# Shaping a nanobody against a bacterial MIF

The target is macrophage migration inhibitory factor (MIF) from Bacillota, possibly a single domain of the protein. The site is a pair of helices and the loops beside them, which the binder, a nanobody, meets mainly through its CDR1, CDR2 and CDR3 loops. All structures and binding effects here are computed, not measured.

Target sequence: MPICQLKTNYPMDAAAREALLLDTATTAAELLNKPLAAVMAMLDPCDMRMNGTDDTVFFAEFRYVLPPEFSKEKQAFLDRFADRMLALFRQHTGVDPHRIYMQFTEMARESAWKYTGKD

Starting nanobody: EVQLVESGGGVVQPGGSLRLSCAASGFTFSEYPMYWYRQAAGIERELIAYINTFGDTLYVDSVKGRFTISRDNSENTMYLQMNSLRAEDTGLYYCARVRVDRPSTSKDRLGNLHWGQGTLVTVSS

A model of the two together, with the target as the first chain:
Amino acid sequence: MPICQLKTNYPMDAAAREALLLDTATTAAELLNKPLAAVMAMLDPCDMRMNGTDDTVFFAEFRYVLPPEFSKEKQAFLDRFADRMLALFRQHTGVDPHRIYMQFTEMARESAWKYTGKD
Amino acid sequence: EVQLVESGGGVVQPGGSLRLSCAASGFTFSEYPMYWYRQAAGIERELIAYINTFGDTLYVDSVKGRFTISRDNSENTMYLQMNSLRAEDTGLYYCARVRVDRPSTSKDRLGNLHWGQGTLVTVSS
């Protein structure tokens, strides 16, 4: 149940936004060993500033349940996740790496609800 | 020195087909998503097709089912196969890639991309 929430002031038309969302969801699915259909990605264009300027900035929050196979190497896993997303965000927006923030928010399994039917 | 060179444009009748090429140099082609843009007279350039580094594609509704974007990473070339061409497809066709050699800006959407010179497609009887 990975959730990717992206905010940026980078100007994009609708097709460019869809391209960024597709790649973000695909990359998150691979990193978390989840089917693409289980990933929710969203993009909020918004007014943003950093260091006194509105040059491009990018904020991403990733909500996830940590795969059990990474429980003893969590920091290494998150570094790899961030490296992949850094490359992706730069490939789409050219954003300066110093103007990217990422928040990794681990969810407990019991706090990560999804519909599985009535039973 | 990123270079993108489009080719394959020409004059074609409605219902006809053309295949555009975008030859890329000066960067590791396989590491970048690539875009086709189209510019009709009096209109700002607009994205029409996208292909990522995994080969996944996206199209605007006006070209879905008629146009196919593809890439050949061994030849550093992207393609746009255009079938069932219509008069409204007339315009300059550009390939594009994001710029990473300078900070991107929130105020200049088109200036945040590297562009080729464009290739003209004219659909007329």

Each step edits the incumbent, the best design so far, and edits carry forward only when the result ranks better. Target residues are labelled MIF; all others belong to the nanobody. Numbering runs sequentially along each chain, without an antibody scheme.

## CDR3 and the flanks of CDR2

Step 1 changes Ser104 to Tyr. The serine rests against MIF Tyr10 and hydrogen-bonds to MIF Thr56 and the backbone of MIF Thr93. The edit is predicted to impair binding. No reliable complex emerges, but a bulky ring probably cannot fit where the small hydroxyl does.

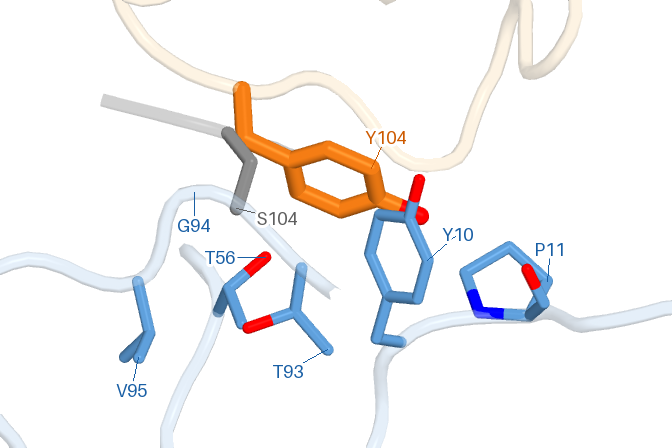
Ser104 to Tyr near MIF Tyr10, Thr56 and Thr93, with the old side chain gray, the new one orange and target residues blue. Only one of the repeated predictions is pictured each time, with dashes for its possible hydrogen bonds; the text goes by what most predictions agree on, which may be fewer bonds.

Step 2 combines Phe54 to Tyr with Arg109 to Gly. Phe54 grazes MIF Arg84, while Arg109 lies on MIF Pro11 and Met12 and forms a salt bridge with MIF Asp13. The pair ranks worse, with no dependable placement. Losing arginine's reach and charge is a plausible cause, though neither edit is isolated.

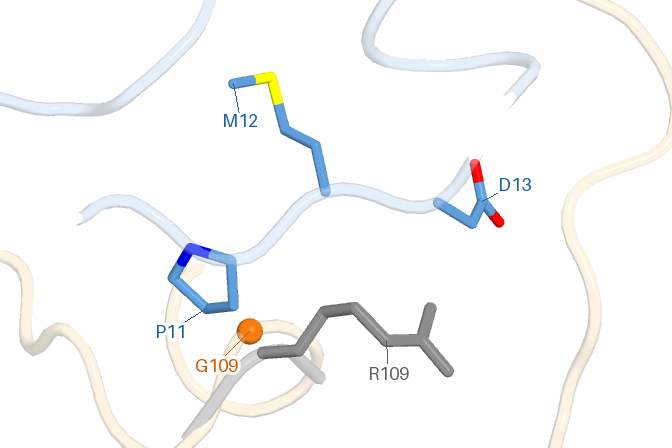
Arg109 to Gly beside MIF Pro11, Met12 and Asp13.

Step 3 changes Tyr35 to Phe, at the fringe of MIF His92, and Ser104 to Phe, where the serine bonds to MIF Thr56 and Thr93. This design is less likely to bind, by the model, and its contacts are uncertain. Both edits remove hydroxyls, and a ring at 104 may again crowd the loop.

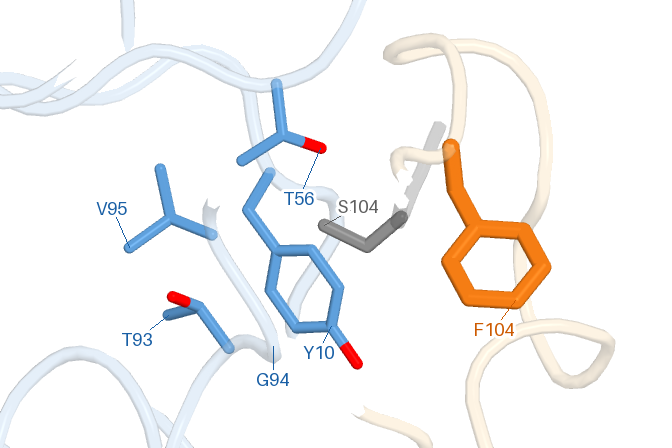
Ser104 to Phe among MIF Tyr10, Thr56 and Thr93.

In step 4, the edit is Leu58 to Thr. The leucine leans on MIF Glu18, Ala19 and Leu22. The change is predicted to diminish binding and leaves the pose unsettled. Shorter and more polar, threonine probably covers this largely hydrophobic patch poorly.

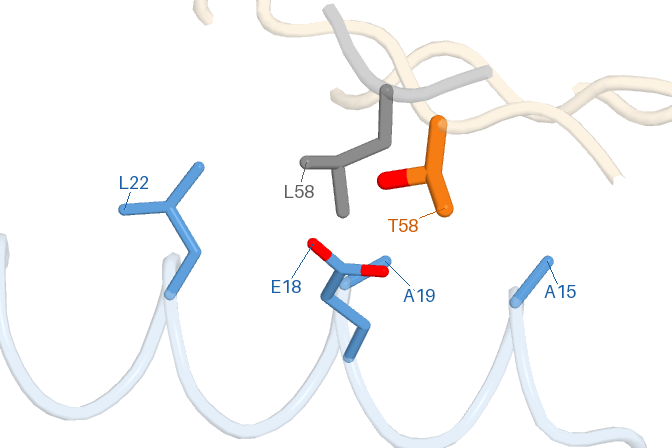
Leu58 to Thr facing MIF Glu18, Ala19 and Leu22.

Step 5 pairs Val100 to Asp with Arg109 to Thr. The valine skims MIF Arg90 and Gly94; the arginine spans MIF Pro11 through Asp13. The design ranks worse and cannot be placed confidently. The missing salt bridge, the added negative charge or both could be responsible.

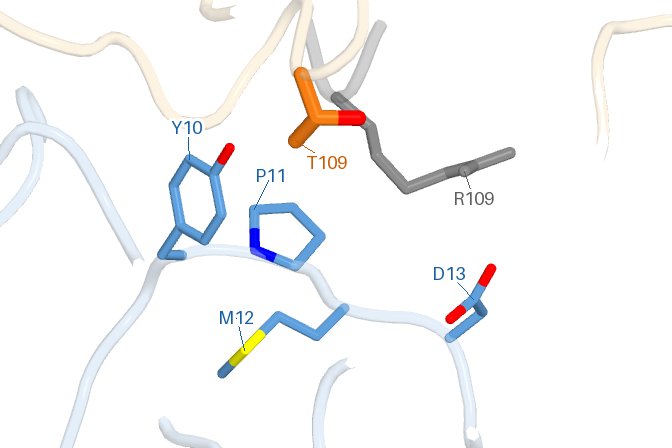
Arg109 to Thr along MIF Tyr10 through Asp13.

## CDR2 beside MIF Leu22

Step 6 changes Asp56 to Leu, where the aspartate only brushes MIF Leu22 and Thr26. The edit is predicted to improve binding and enters the incumbent. Leu56 now packs against MIF Leu22. The likely benefit is hydrophobic contact, perhaps helped by removing a negative charge near MIF Asp23.

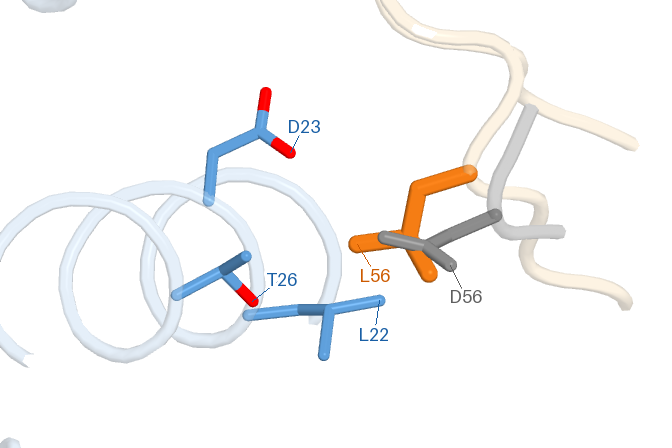
Asp56 to Leu beside MIF Leu22, Asp23 and Thr26.

Step 7 changes Leu56 to Phe, replacing the side chain that rests on MIF Leu22. The result ranks far worse, without a trustworthy pose. Hydrophobicity alone seems insufficient: a rigid ring may not fit where branched leucine does.

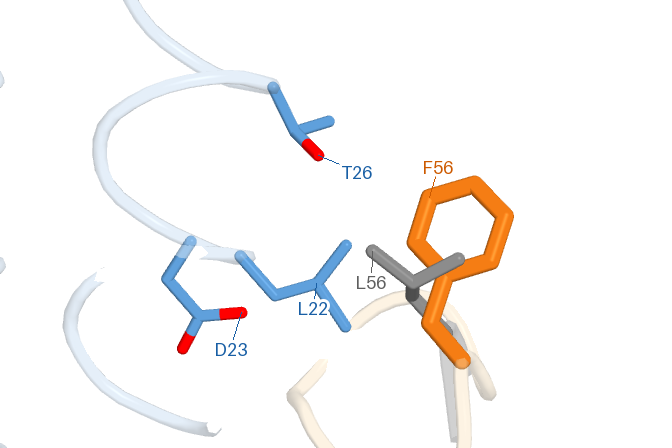
Leu56 to Phe beside MIF Leu22, Asp23 and Thr26.

## Around MIF Asp13, Asp23 and Arg90

Step 8 changes Arg109 to Met. In the incumbent, the arginine contacts MIF Pro11 and pairs with MIF Asp13. Predicted binding is sharply impaired, and no reliable arrangement appears. Methionine is long and flexible but neutral, which suggests that the charged tip matters.

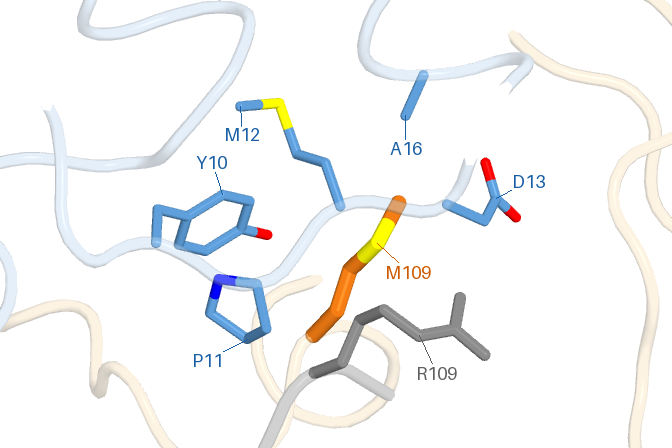
Arg109 to Met near MIF Pro11 and Asp13.

Step 9 brings Tyr35 to Thr together with Asn52 to Ser. Tyr35 lightly touches MIF Gln91 and His92, and Asn52 hydrogen-bonds to MIF Asp23. By the model, this design is far less likely to bind. Its contacts are unresolved, but either shortened side chain may fall short of its partner.

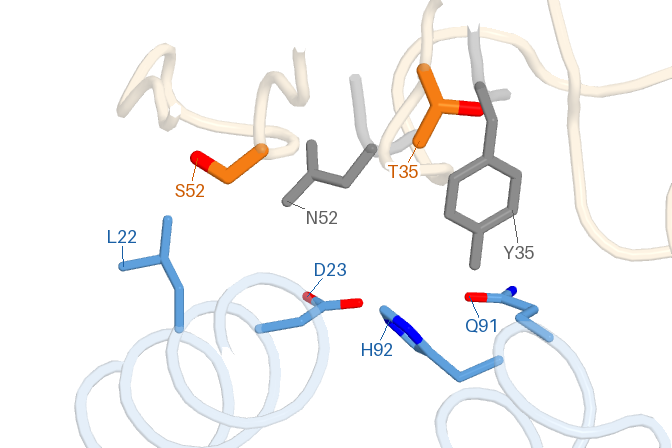
Asn52 to Ser and Tyr35 to Thr, with MIF Asp23, Gln91 and His92.

Step 10 changes Val100 to Trp, where the valine now sits against MIF Arg90. Predicted binding is essentially unchanged, so valine stays. Tryptophan packs against MIF Arg90 and Gln91 and bonds to the former's backbone. Meanwhile Val98 loses MIF Gln91, and Ser106 shifts its bond from the backbone of MIF Asp54 to the side chain. There appears to be room for bulk, with gains and losses cancelling.

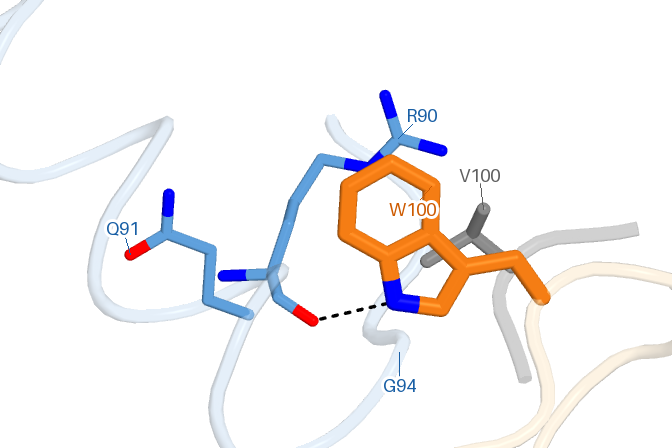
Val100 to Trp next to MIF Arg90, Gln91 and Gly94.

## The first helix and the target's loops

Step 11 combines Leu58 to Phe with Leu113 to Tyr. Leu58 contacts MIF Glu18, while Leu113 just reaches MIF Tyr10. The pair is predicted to diminish binding greatly and yields no convincing complex. A ring at 58 may crowd the helix, although the edit at 113 could contribute.

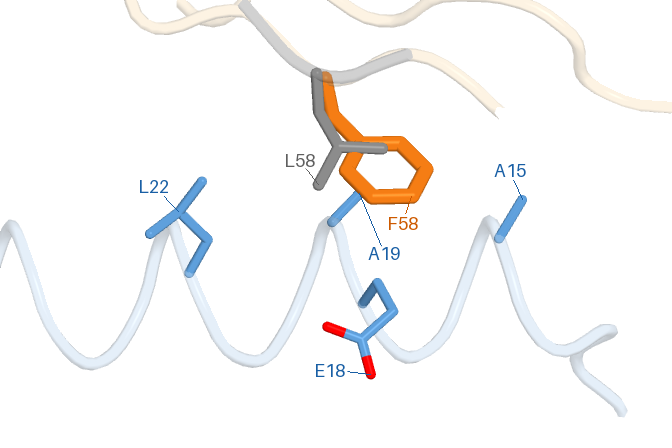
Leu58 to Phe facing MIF Ala15, Glu18, Ala19 and Leu22.

Step 12 changes Arg99 to Leu and Arg109 to Phe. Arg99 has a glancing contact with MIF Gly94, whereas Arg109 bridges to MIF Asp13. The design ranks far worse, its placement uncertain. Losing the bridge would fit step 8, but the effect of Leu99 cannot be separated.

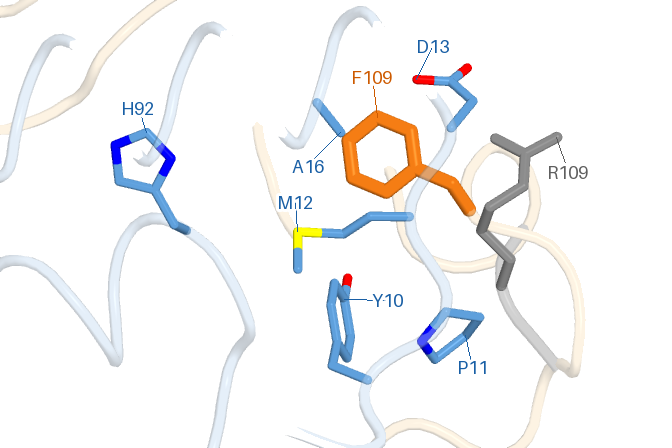
Arg109 to Phe near MIF Tyr10, Pro11 and Asp13.

Step 13 tries Arg109 to Trp alone, at the same contact with MIF Pro11 and Asp13. It is predicted to impair binding severely. No dependable pose results, and the likely lesson is that a broad aromatic surface cannot replace a flexible, positively charged side chain here.

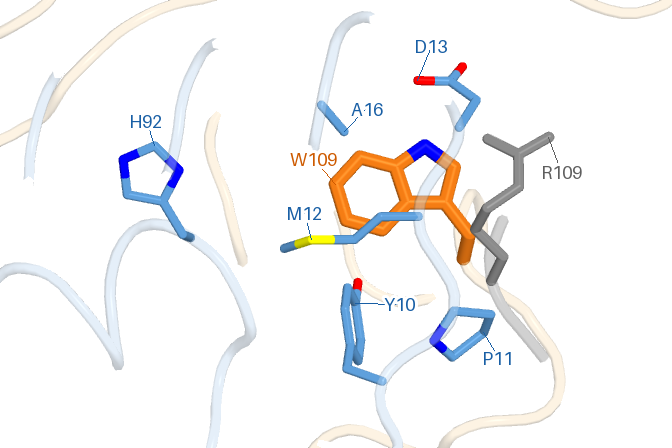
Arg109 to Trp near MIF Pro11, Met12 and Asp13.

Step 14 joins Thr105 to Tyr with Ser106 to Lys. Thr105 grazes MIF Pro11, Asp55 and Thr56; Ser106 touches MIF Asn9 and bonds to the backbone of MIF Asp54. The model finds binding far less likely and settles on no firm arrangement. This stretch of CDR3 may lie too close to the target for one or both larger residues.

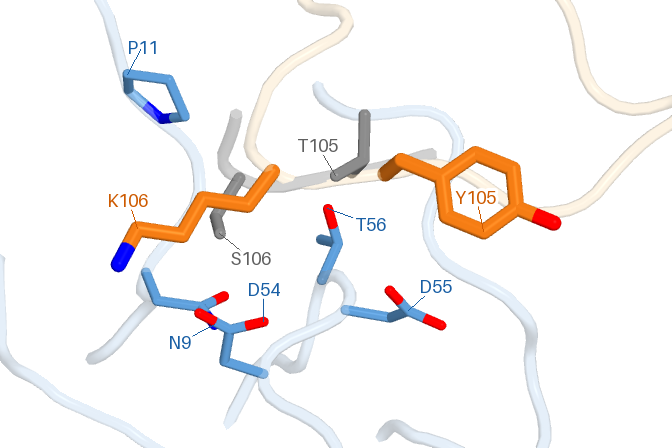
Thr105 to Tyr and Ser106 to Lys, with MIF Asn9, Asp54 and Thr56.

## CDR1 and CDR2 across the helices

Step 15 combines Pro33 to Arg with Tyr50 to Phe. Pro33 rests on MIF Gln91. Tyr50 lies against MIF Ala19, Asp23 and His92, hydrogen-bonding to the aspartate and histidine. The pair is predicted to boost binding greatly, and both edits enter the incumbent.

Arg33 forms a salt bridge with MIF Asp23, packs against MIF Leu88 and Gln91, and hydrogen-bonds to that glutamine. Phe50 keeps the ring's packing without the hydroxyl's bonds. Nearby, Tyr32 and Tyr35 engage MIF Gln91 and Leu56 reaches MIF Asp23, while Asn52 and Val98 lose some packing. Arginine plausibly links both helices and replaces the hydroxyl as a partner for MIF Asp23, but the credit belongs to the pair.

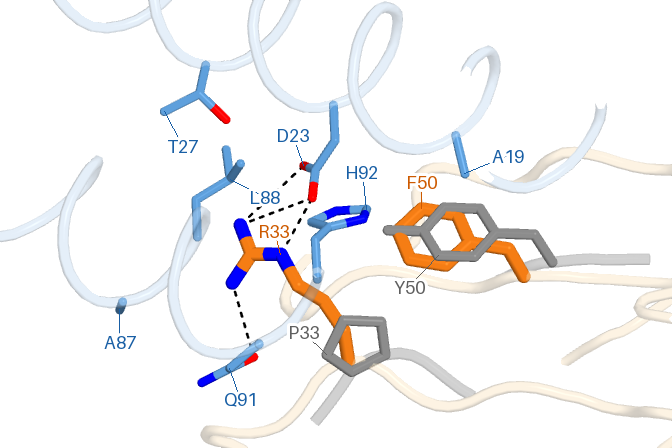
Pro33 to Arg and Tyr50 to Phe among MIF Ala19, Asp23, Leu88, Gln91 and His92.

Step 16 changes Phe54 to Tyr and Asp101 to Glu. Phe54 now lies on MIF Thr26, and Asp101 has no lasting target contact. The design ranks better, so both edits carry forward. Tyr54 keeps the packing and adds hydrogen bonds to the side chain and backbone of MIF Thr27, while Glu101 still has no steady partner. Tyr35 and Val98 gain contacts with MIF His92, and Val100 with MIF Arg90; Ser104 loses its backbone-to-backbone bond with MIF Thr56.

The new hydroxyl is the more obvious explanation, though it is not isolated. Its presence here also suggests that Arg109 to Gly drove the setback in step 2.

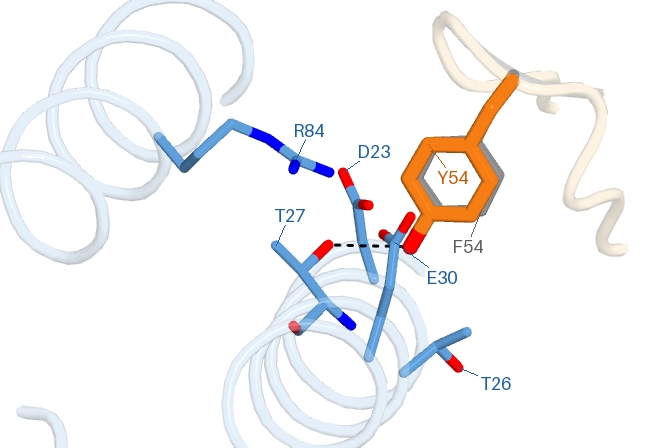
Phe54 to Tyr beside MIF Thr26, Thr27 and Arg84.

Step 17 pairs Phe50 to Tyr with Leu56 to Ile. Phe50 covers MIF Ala19, Asp23 and His92, and Leu56 covers MIF Leu22, Asp23 and Thr26. Together the edits are predicted to impair binding. Tyr50 regains its hydrogen bonds and Val100 reaches MIF Gln91, but Ile56 loses MIF Asp23 and Ser104 loses a backbone bond to MIF Thr56. Isoleucine's earlier branch may fit less well, or the hydroxyl may add little once Arg33 pairs with MIF Asp23.

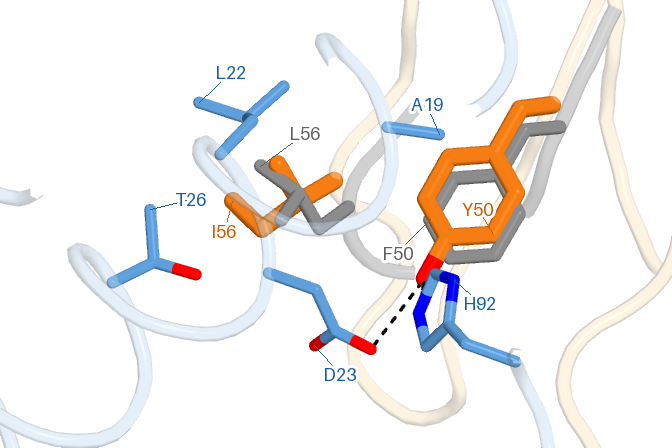
Phe50 to Tyr and Leu56 to Ile, with MIF Leu22, Asp23, Thr26 and His92.

## The whole interface

The best design comes from step 16 and ranks far better than the start. It carries Pro33 to Arg, Tyr50 to Phe, Phe54 to Tyr, Asp56 to Leu and Asp101 to Glu.

Final nanobody: EVQLVESGGGVVQPGGSLRLSCAASGFTFSEYRMYWYRQAAGIERELIAFINTYGLTLYVDSVKGRFTISRDNSENTMYLQMNSLRAEDTGLYYCARVRVERPSTSKDRLGNLHWGQGTLVTVSS

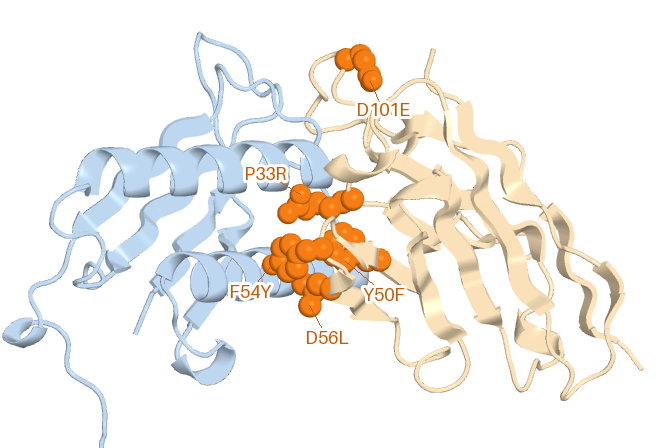
The final complex, with MIF pale blue, the nanobody pale orange and side chains that differ from the start as orange spheres.

Across the helices, the predictions favor arginine at 33, reaching MIF Asp23 and Gln91, together with phenylalanine at 50. Tyr35, Asn52 and Tyr54 supply the surrounding hydrogen bonds, and leucines at 56 and 58 cover the patch around MIF Leu22.

Along the loops, they favor small hydroxyl-bearing residues at 104 to 106 and arginine at 109. Every design replacing that arginine ranks worse, yet in the final complex it packs against MIF Tyr10 and Pro11 without the salt bridge, so charge pairing may be only part of its role.

Position 100 accepts tryptophan with no predicted gain. The predictions argue against rings at 56 or 104, aspartate at 56, threonine at 58 and neutral replacements at 109, and, from paired edits only, against added bulk at 58, 105 and 106.